# Substitutions in a nanobody directed at a DUF2750 protein

The target was a DUF2750 domain-containing protein from Gammaproteobacteria, and the binder was a 121-residue nanobody. All structures were modelled, and every effect on binding was judged by computation from a predicted interface, not measured.

Target sequence: MSKLTSDIQANLELFVAETQQSKLVWGMRNEEGWLSCDSTEFENSEVMPFWSSKEDAQTHNVEEWSDFEVLEIPLDIFVEDWLLTLAEDGVLVGTNWNSQLEGKELEPSDLAKMYLD

Starting nanobody: QVQLQESGGGLVQAGGSLRLSCAASGRTHFLDGMGWFRQAPGKEREFVAAINIFGGSTNYADSVKGRFTISRDNAKNTVYLQMNSLKPEDTAVYYCAAWRNYSGRPRSIYWGQGTQVTVSS

In silico complex, binder last:
Amino acid sequence: MSKLTSDIQANLELFVAETQQSKLVWGMRNEEGWLSCDSTEFENSEVMPFWSSKEDAQTHNVEEWSDFEVLEIPLDIFVEDWLLTLAEDGVLVGTNWNSQLEGKELEPSDLAKMYLD
Amino acid sequence: QVQLQESGGGLVQAGGSLRLSCAASGRTHFLDGMGWFRQAPGKEREFVAAINIFGGSTNYADSVKGRFTISRDNAKNTVYLQMNSLKPEDTAVYYCAAWRNYSGRPRSIYWGQGTQVTVSS
């Protein structure tokens, strides 16, 4: 059962806690690349969503995203490679978006800092 | 940072064959595709061949179809270009490229240093 709610700050905190426990992050991609979306909060910004559990990512594997595959990413690779790469590309990170696609959009560096303390 | 290292270029007579290699290292987990472009003196860089890393599909420029084959070593992040039935018109610097697309949108392309292929008549 999903732990995600309408409290998007709590969902972000859950993202960090669960990924630290499992050592895994979950993303989505298809043959056209990793999933990215237009930001709803920031003009001319792109966001790549991730989830801290496979089940929560899979709730979005429907309709226009039905051809995506949910894939695990080792946490150390996520923090060391992915967040740096997304920062260089100017892409924000979405964390644990709920079933209504609500959630935090962060600068990759701000998310990385949460793993330091 | 993605680093690309080409090898295999050289001088060959028309009708001959060469095999180019390109090894990718660094932050390669995001890559969606790898491929080859070429640039002859005084001409613009042109597409030669590409392979999709996720699904393995290949694509070729019309000028090389049937003569060139792109392939990938899944274990080593390495792509190869087998070039058969070479023509003087194939003479160029061949560049390995690797790229990321997010939801089909081009984001980044990385280039190797290039390797010279010279086809003598």

The site on the target combined a helical stretch from Ile77 to Asp89, a loop from Asn30 to Asp38, and the strand residues Arg29, Glu46 and Met48. It was rich in acidic side chains, with a hydrophobic patch formed by Trp34, Met48, Trp82 and Leu86. Numbering runs sequentially along each chain and follows no antibody scheme. Each round began from the best design so far, called the parent.

## Round 1: Arg105Lys

Arg105Lys, in CDR3, was predicted to be neutral, and the parent was kept. The arginine had formed a salt bridge with the target's Asp38, whereas the lysine found no steady partner. That bridge seemed dispensable, at least while the positive charge remained.

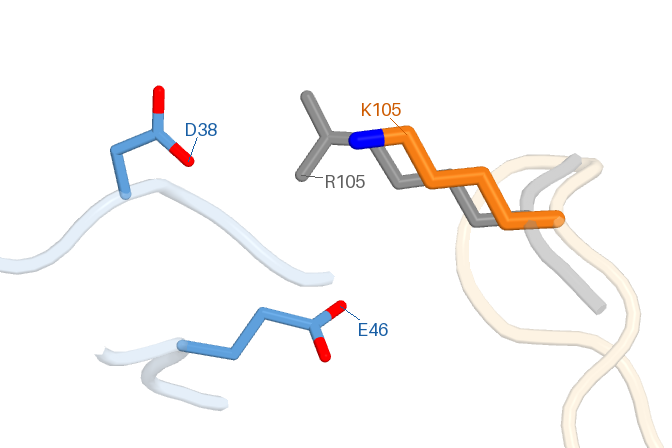
Arg105Lys near Asp38 and Glu46, with the old side chain in gray, the new one in orange and target residues in blue. Here and below, any dashes link polar atoms that lie close in one sampled model; the discussion ignores those that don't recur across predictions.

## Round 2: Asn101Asp and Ser103Pro

With Asn101Asp and Ser103Pro together in CDR3, predicted affinity fell, and neither was retained. Ser103 had hydrogen-bonded to the backbone of the target's Trp34 and Ser36, but proline, which lacks an amide hydrogen, only grazed the surface. The binder's Gly104 also lost its backbone bond to the target's Glu32. Asp101 brought a negative charge near that same glutamate, so either substitution could have been responsible.

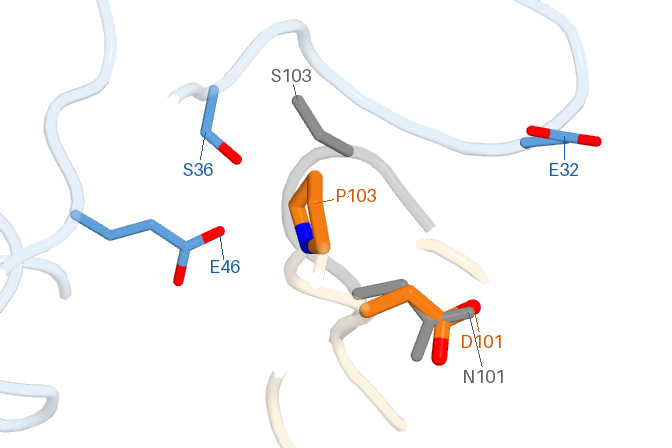
Asn101Asp and Ser103Pro near the target's Glu32, Ser36 and Glu46, with the old binder superposed on the new pose.

## Round 3: Ser103Ile

Ser103Ile left predicted affinity about level, so the serine stayed. Isoleucine gave up both hydrogen bonds and only brushed the target's Ser36, Glu46 and Phe68. Meanwhile, the backbone of the binder's Thr28 and His29 gained bonds to the target's Asp81, which may have offset the loss.

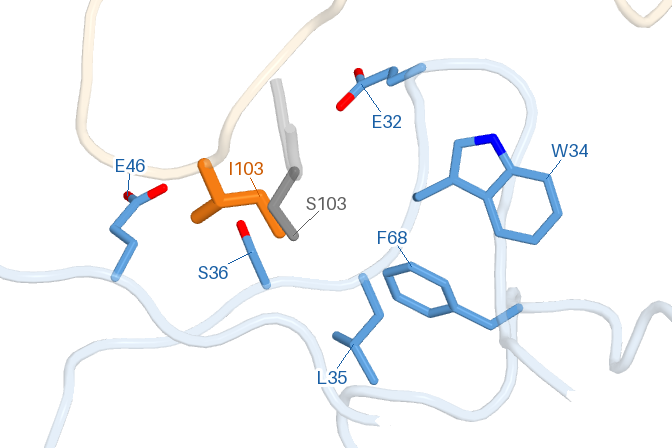
Ser103Ile among the target's Glu32, Trp34, Leu35, Ser36, Glu46 and Phe68.

## Round 4: Gly55Ser

Gly55Ser, in CDR2, was predicted to be beneficial, and this design became the parent. Glycine had made only glancing contact with the target's Glu31, whereas serine hydrogen-bonded to it. A small hydroxyl side chain suits an exposed carboxylate, offering a donor with little added bulk, and this probably explained the gain.

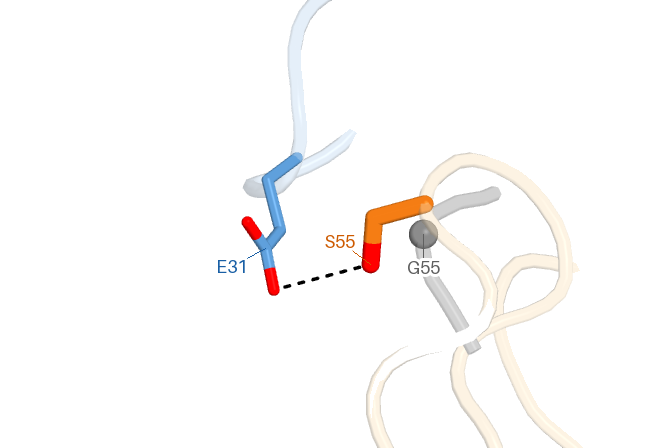
Gly55Ser beside the target's Glu31.

## Round 5: Asn101Ala

Predicted affinity fell with Asn101Ala, which was discarded. The CDR3 asparagine had rested lightly against the target's Glu32, Gly33 and Trp34, and alanine actually gained a backbone hydrogen bond with Trp34. Elsewhere, the binder's Asn52 lost its bond to the backbone of the target's Glu31. These mixed changes gave no clear explanation.

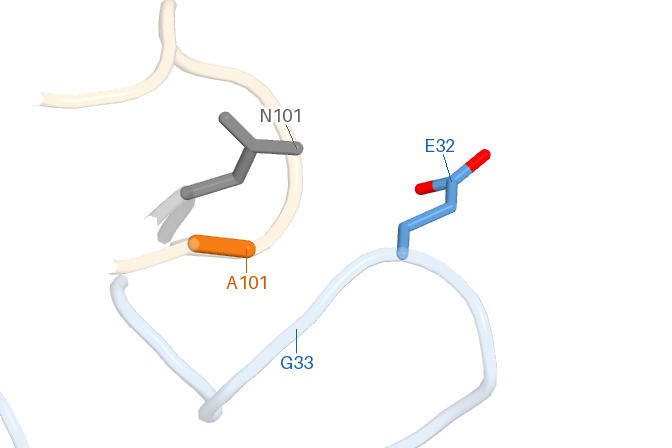
Asn101Ala next to the target's Glu32 and Gly33.

## Round 6: Tyr102Trp and Ser103Val

The CDR3 pair Tyr102Trp and Ser103Val was predicted to be strongly deleterious and was dropped. Tyr102 had lain against the target's Met48, Leu86, Asp89 and Val91 while hydrogen-bonding to Asp89, and Ser103 had bonded to the target's loop. The variant could not be placed reliably, so its contacts were unknown. Because isoleucine had been tolerated at 103, suspicion fell on the larger tryptophan, which lacks the hydroxyl, but it was not tested alone.

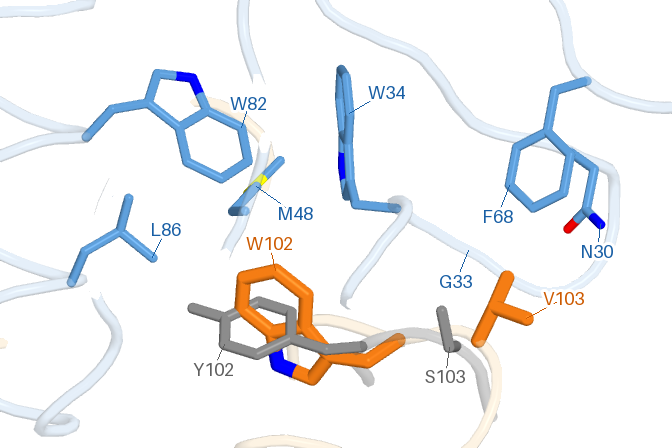
Tyr102Trp and Ser103Val with the target's Asn30, Gly33, Trp34, Met48, Phe68, Trp82 and Leu86.

## Round 7: Ser57Phe

Ser57Phe, in CDR2, lowered predicted affinity and was not kept. In the parent, Ser57 hydrogen-bonded to the target's Glu31. Phenylalanine made no lasting contact, and the binder's Ser55 lost its own bond to Glu31. A bulky ring with no donor was probably a poor neighbour for this carboxylate.

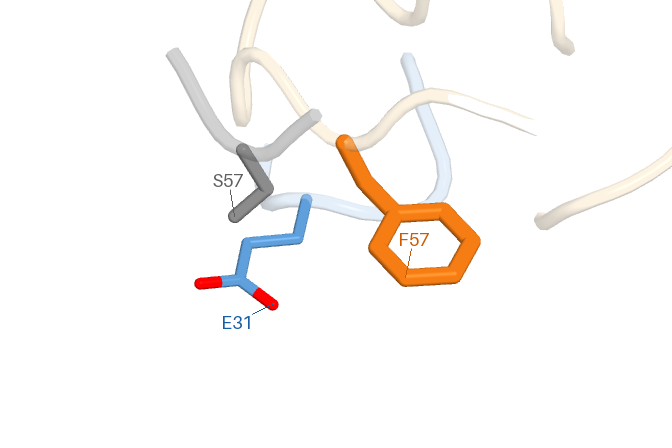
Ser57Phe beside the target's Glu31.

## Round 8: His29Ser

For His29Ser, in CDR1, the prediction was neutral, and the parent stood. Histidine had leaned on the target's Ile77 and hydrogen-bonded to Asp81. Serine gave up the packing but bonded to Asp81 through both backbone and side chain, and also to the target's Trp82. The exchange appeared to be an even one.

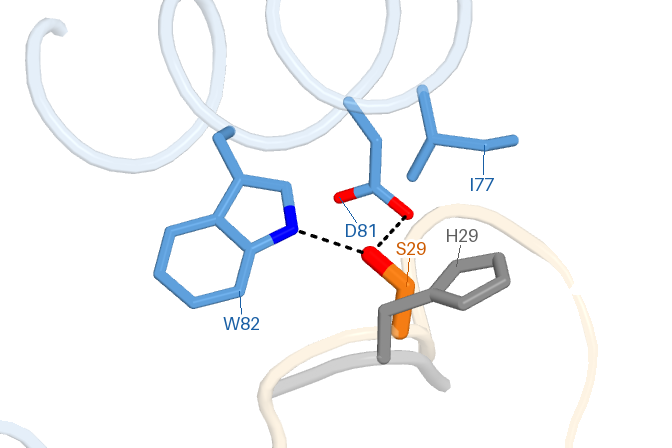
His29Ser with the target's Ile77, Asp81 and Trp82.

## Round 9: Leu31Ala

Leu31Ala, also in CDR1, was predicted to be deleterious and was set aside. Leucine had only skimmed the target's Arg29, and alanine held no steady contact. The larger changes were nearby: the binder's Arg27 lost its salt bridge to the target's Glu88, and His29 let go of the target's Ile77 and Asp81. Although the binder's Phe30 found new packing, the leucine may have been needed to hold the loop in shape.

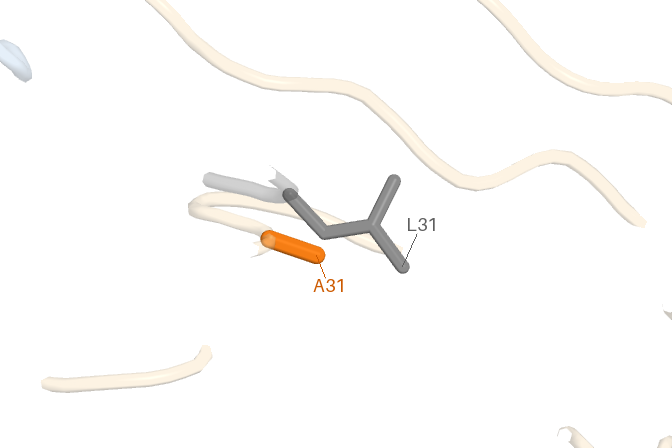
Leu31Ala, with no target residue close enough to be drawn.

## Round 10: Phe54Leu

When Phe54Leu was made in CDR2, predicted affinity fell, so phenylalanine remained. Its ring had spread across the target's Arg29, Asn30, Glu31, Glu69 and Leu71, while leucine reached only Arg29. The binder's Ser57 and Gly104 also lost hydrogen bonds, and Arg107 lost a salt bridge. A broad, flat ring seemed to fit this surface better than a branched side chain.

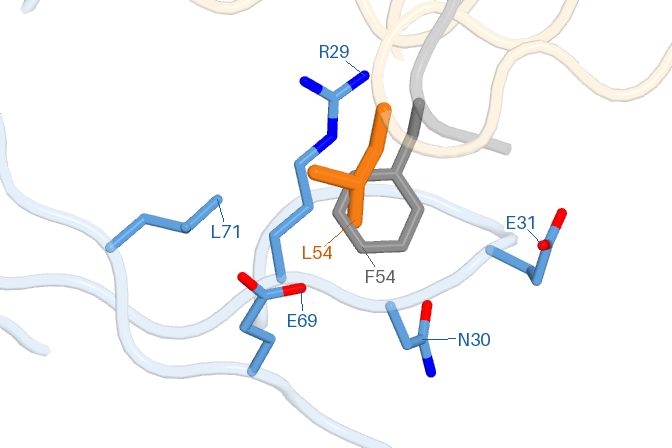
Phe54Leu against the target's Arg29, Asn30, Glu31, Glu69 and Leu71.

## Round 11: Phe30Tyr and Asn101Lys

Combining Phe30Tyr in CDR1 with Asn101Lys in CDR3 brought a large fall in predicted affinity, and both were rejected. Phe30 had nestled against the target's Met48, Trp82, Thr85 and Leu86, but tyrosine kept only Trp82 and Thr85. Lys101, like the asparagine, remained at the margin of the target's loop. A hydroxyl pushed into a hydrophobic patch was a plausible cause, though the lysine could not be excluded.

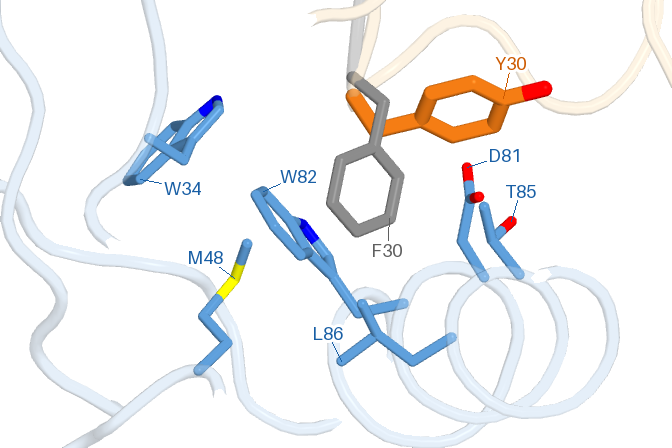
Phe30Tyr with the target's Trp34, Met48, Asp81, Trp82, Thr85 and Leu86.

## Round 12: Leu31Phe and Arg105Tyr

Leu31Phe in CDR1 and Arg105Tyr in CDR3 were together predicted to be deleterious, leaving the parent in place. Phe31 touched the target's Arg29 as lightly as leucine had. Arg105, which in this parent paired with the target's Glu46, gave way to a tyrosine with no stable contact. Since lysine had been tolerated there, the loss of charge may have mattered, but so might the added bulk at 31.

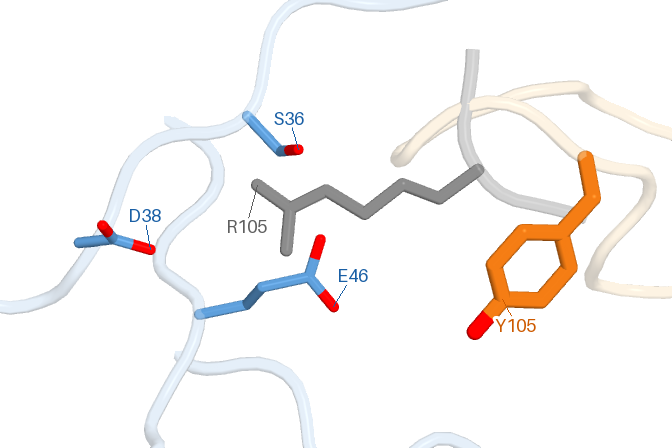
Arg105Tyr near the target's Ser36, Asp38 and Glu46.

## Round 13: Asp32Asn and Arg107Lys

Predicted affinity rose with Asp32Asn in CDR1 and Arg107Lys in CDR3, and both passed into the new parent. Position 32 traded a salt bridge with the target's Arg29 for a hydrogen bond to the backbone of Gly33, while Lys107 preserved the arginine's bridge to the target's Glu46. The binder's His29 and Leu31 gained backbone bonds to the target's Trp34 and Arg29, respectively, though His29 and Ser57 each lost a hydrogen bond. Removing a negative charge facing an acidic target may have helped, but the two effects could not be separated.

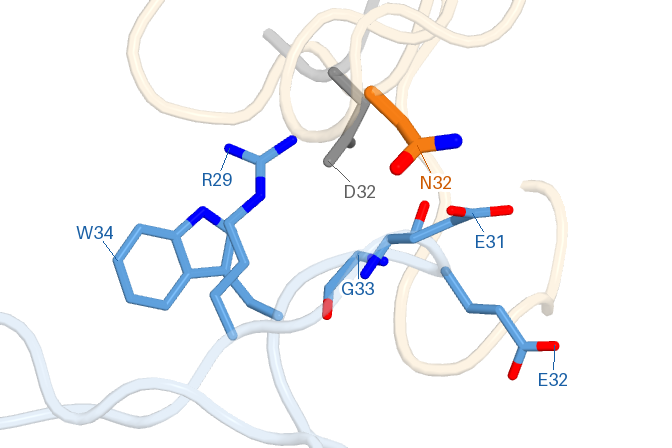
Asp32Asn with the target's Arg29, Glu31, Glu32, Gly33 and Trp34.

## Round 14: Asn52His

Asn52His, in CDR2, reduced predicted affinity and went no further. Histidine kept the asparagine's bond to the backbone of the target's Glu31 and added packing there. However, the binder's His29, Leu31 and Asn32 lost the hydrogen bonds they had just acquired, while Phe30 gained packing. The larger ring may have shifted CDR1, but the contacts did not settle the cause.

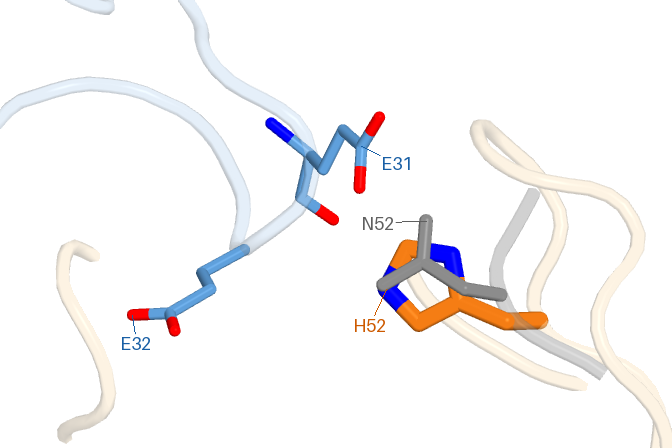
Asn52His beside the target's Glu31 and Glu32.

## Round 15: Phe30Met

Phe30Met, in CDR1, was predicted to be beneficial and was carried forward. In this parent, phenylalanine reached the target's Trp82, Thr85 and Leu86, and methionine extended that coverage to Trp34 and Met48. Its flexible, nonpolar chain probably conformed better to the patch. The binder's Thr28 and His29 also gained bonds to the target's Asp81. The CDR1 bonds lost in the previous round disappeared here too, which argued against their being essential.

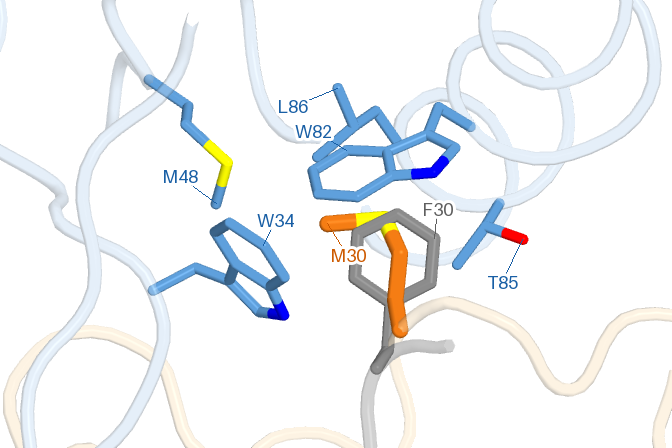
Phe30Met among the target's Trp34, Met48, Trp82, Thr85 and Leu86.

## Round 16: Asn101Val

Asn101Val, in CDR3, made no appreciable difference to predicted affinity, and asparagine was retained. Where asparagine had made only light contact, valine packed against the target's Glu32 and formed a backbone bond with Trp34. Alanine had made the same bond in an earlier parent and fared worse, so that bond was evidently no guarantee of a gain.

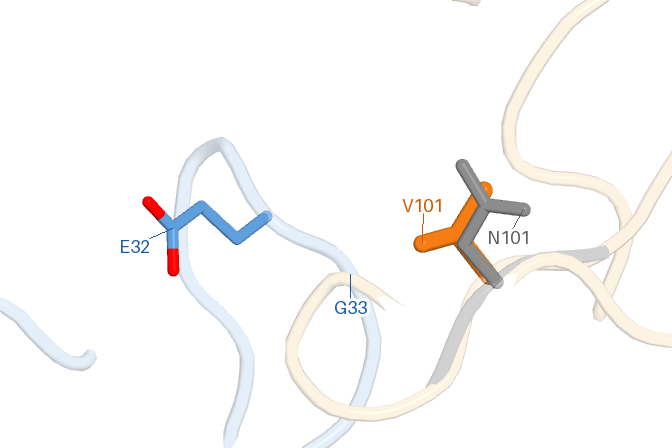
Asn101Val next to the target's Glu32 and Gly33.

## The resulting design

The best design came from round 15 and carried Phe30Met, Asp32Asn, Gly55Ser and Arg107Lys. Its modelled interface was confident, and its predicted binding was far better than that of the starting nanobody.

Final nanobody: QVQLQESGGGLVQAGGSLRLSCAASGRTHMLNGMGWFRQAPGKEREFVAAINIFSGSTNYADSVKGRFTISRDNAKNTVYLQMNSLKPEDTAVYYCAAWRNYSGRPKSIYWGQGTQVTVSS

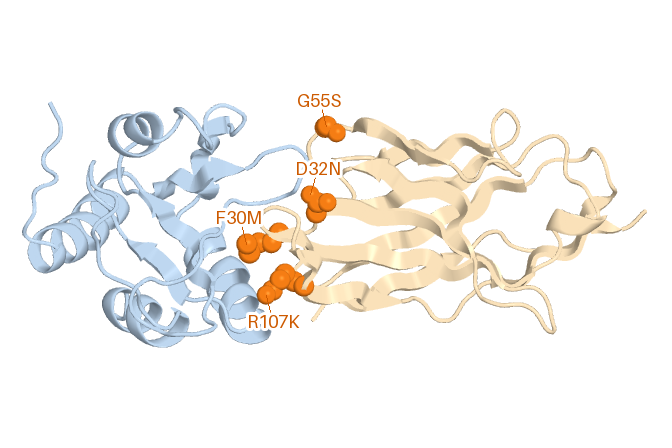
The whole final complex, with the target in pale blue, the binder in pale orange and the substituted side chains as orange spheres.

## What this target wants from a binder

The predictions favored nonpolar packing surrounded by hydrogen-bond donors and positive charges. At binder position 30, flexible methionine suited the target's hydrophobic patch best. Tyrosine at binder position 102 combined packing on Met48, Leu86 and Val91 with a bond to Asp89. In CDR2, the models preferred the small polar Asn52, Ser55 and Ser57 around the target's Glu31, and phenylalanine over leucine at 54.

Around the edge, the binder's Arg27 paired with the target's Glu88, Arg100 with Asp89, Arg105 with Asp38 and Glu46, and Lys107 with Glu46. Of these, only 105 and 107 were varied, and lysine was compatible with both. Binder positions 29 and 103 showed some latitude, accepting serine and isoleucine, respectively.

The predictions argued against bulky rings at 52 or 57 and against trimming Leu31 or Asn101 to alanine, even though those two residues scarcely met the target. Tyrosine at 30 or 105, phenylalanine at 31, tryptophan at 102, proline or valine at 103, and charged residues at 101 also warranted caution, but each appeared only in an unfavorable pair, so its own cost remained uncertain.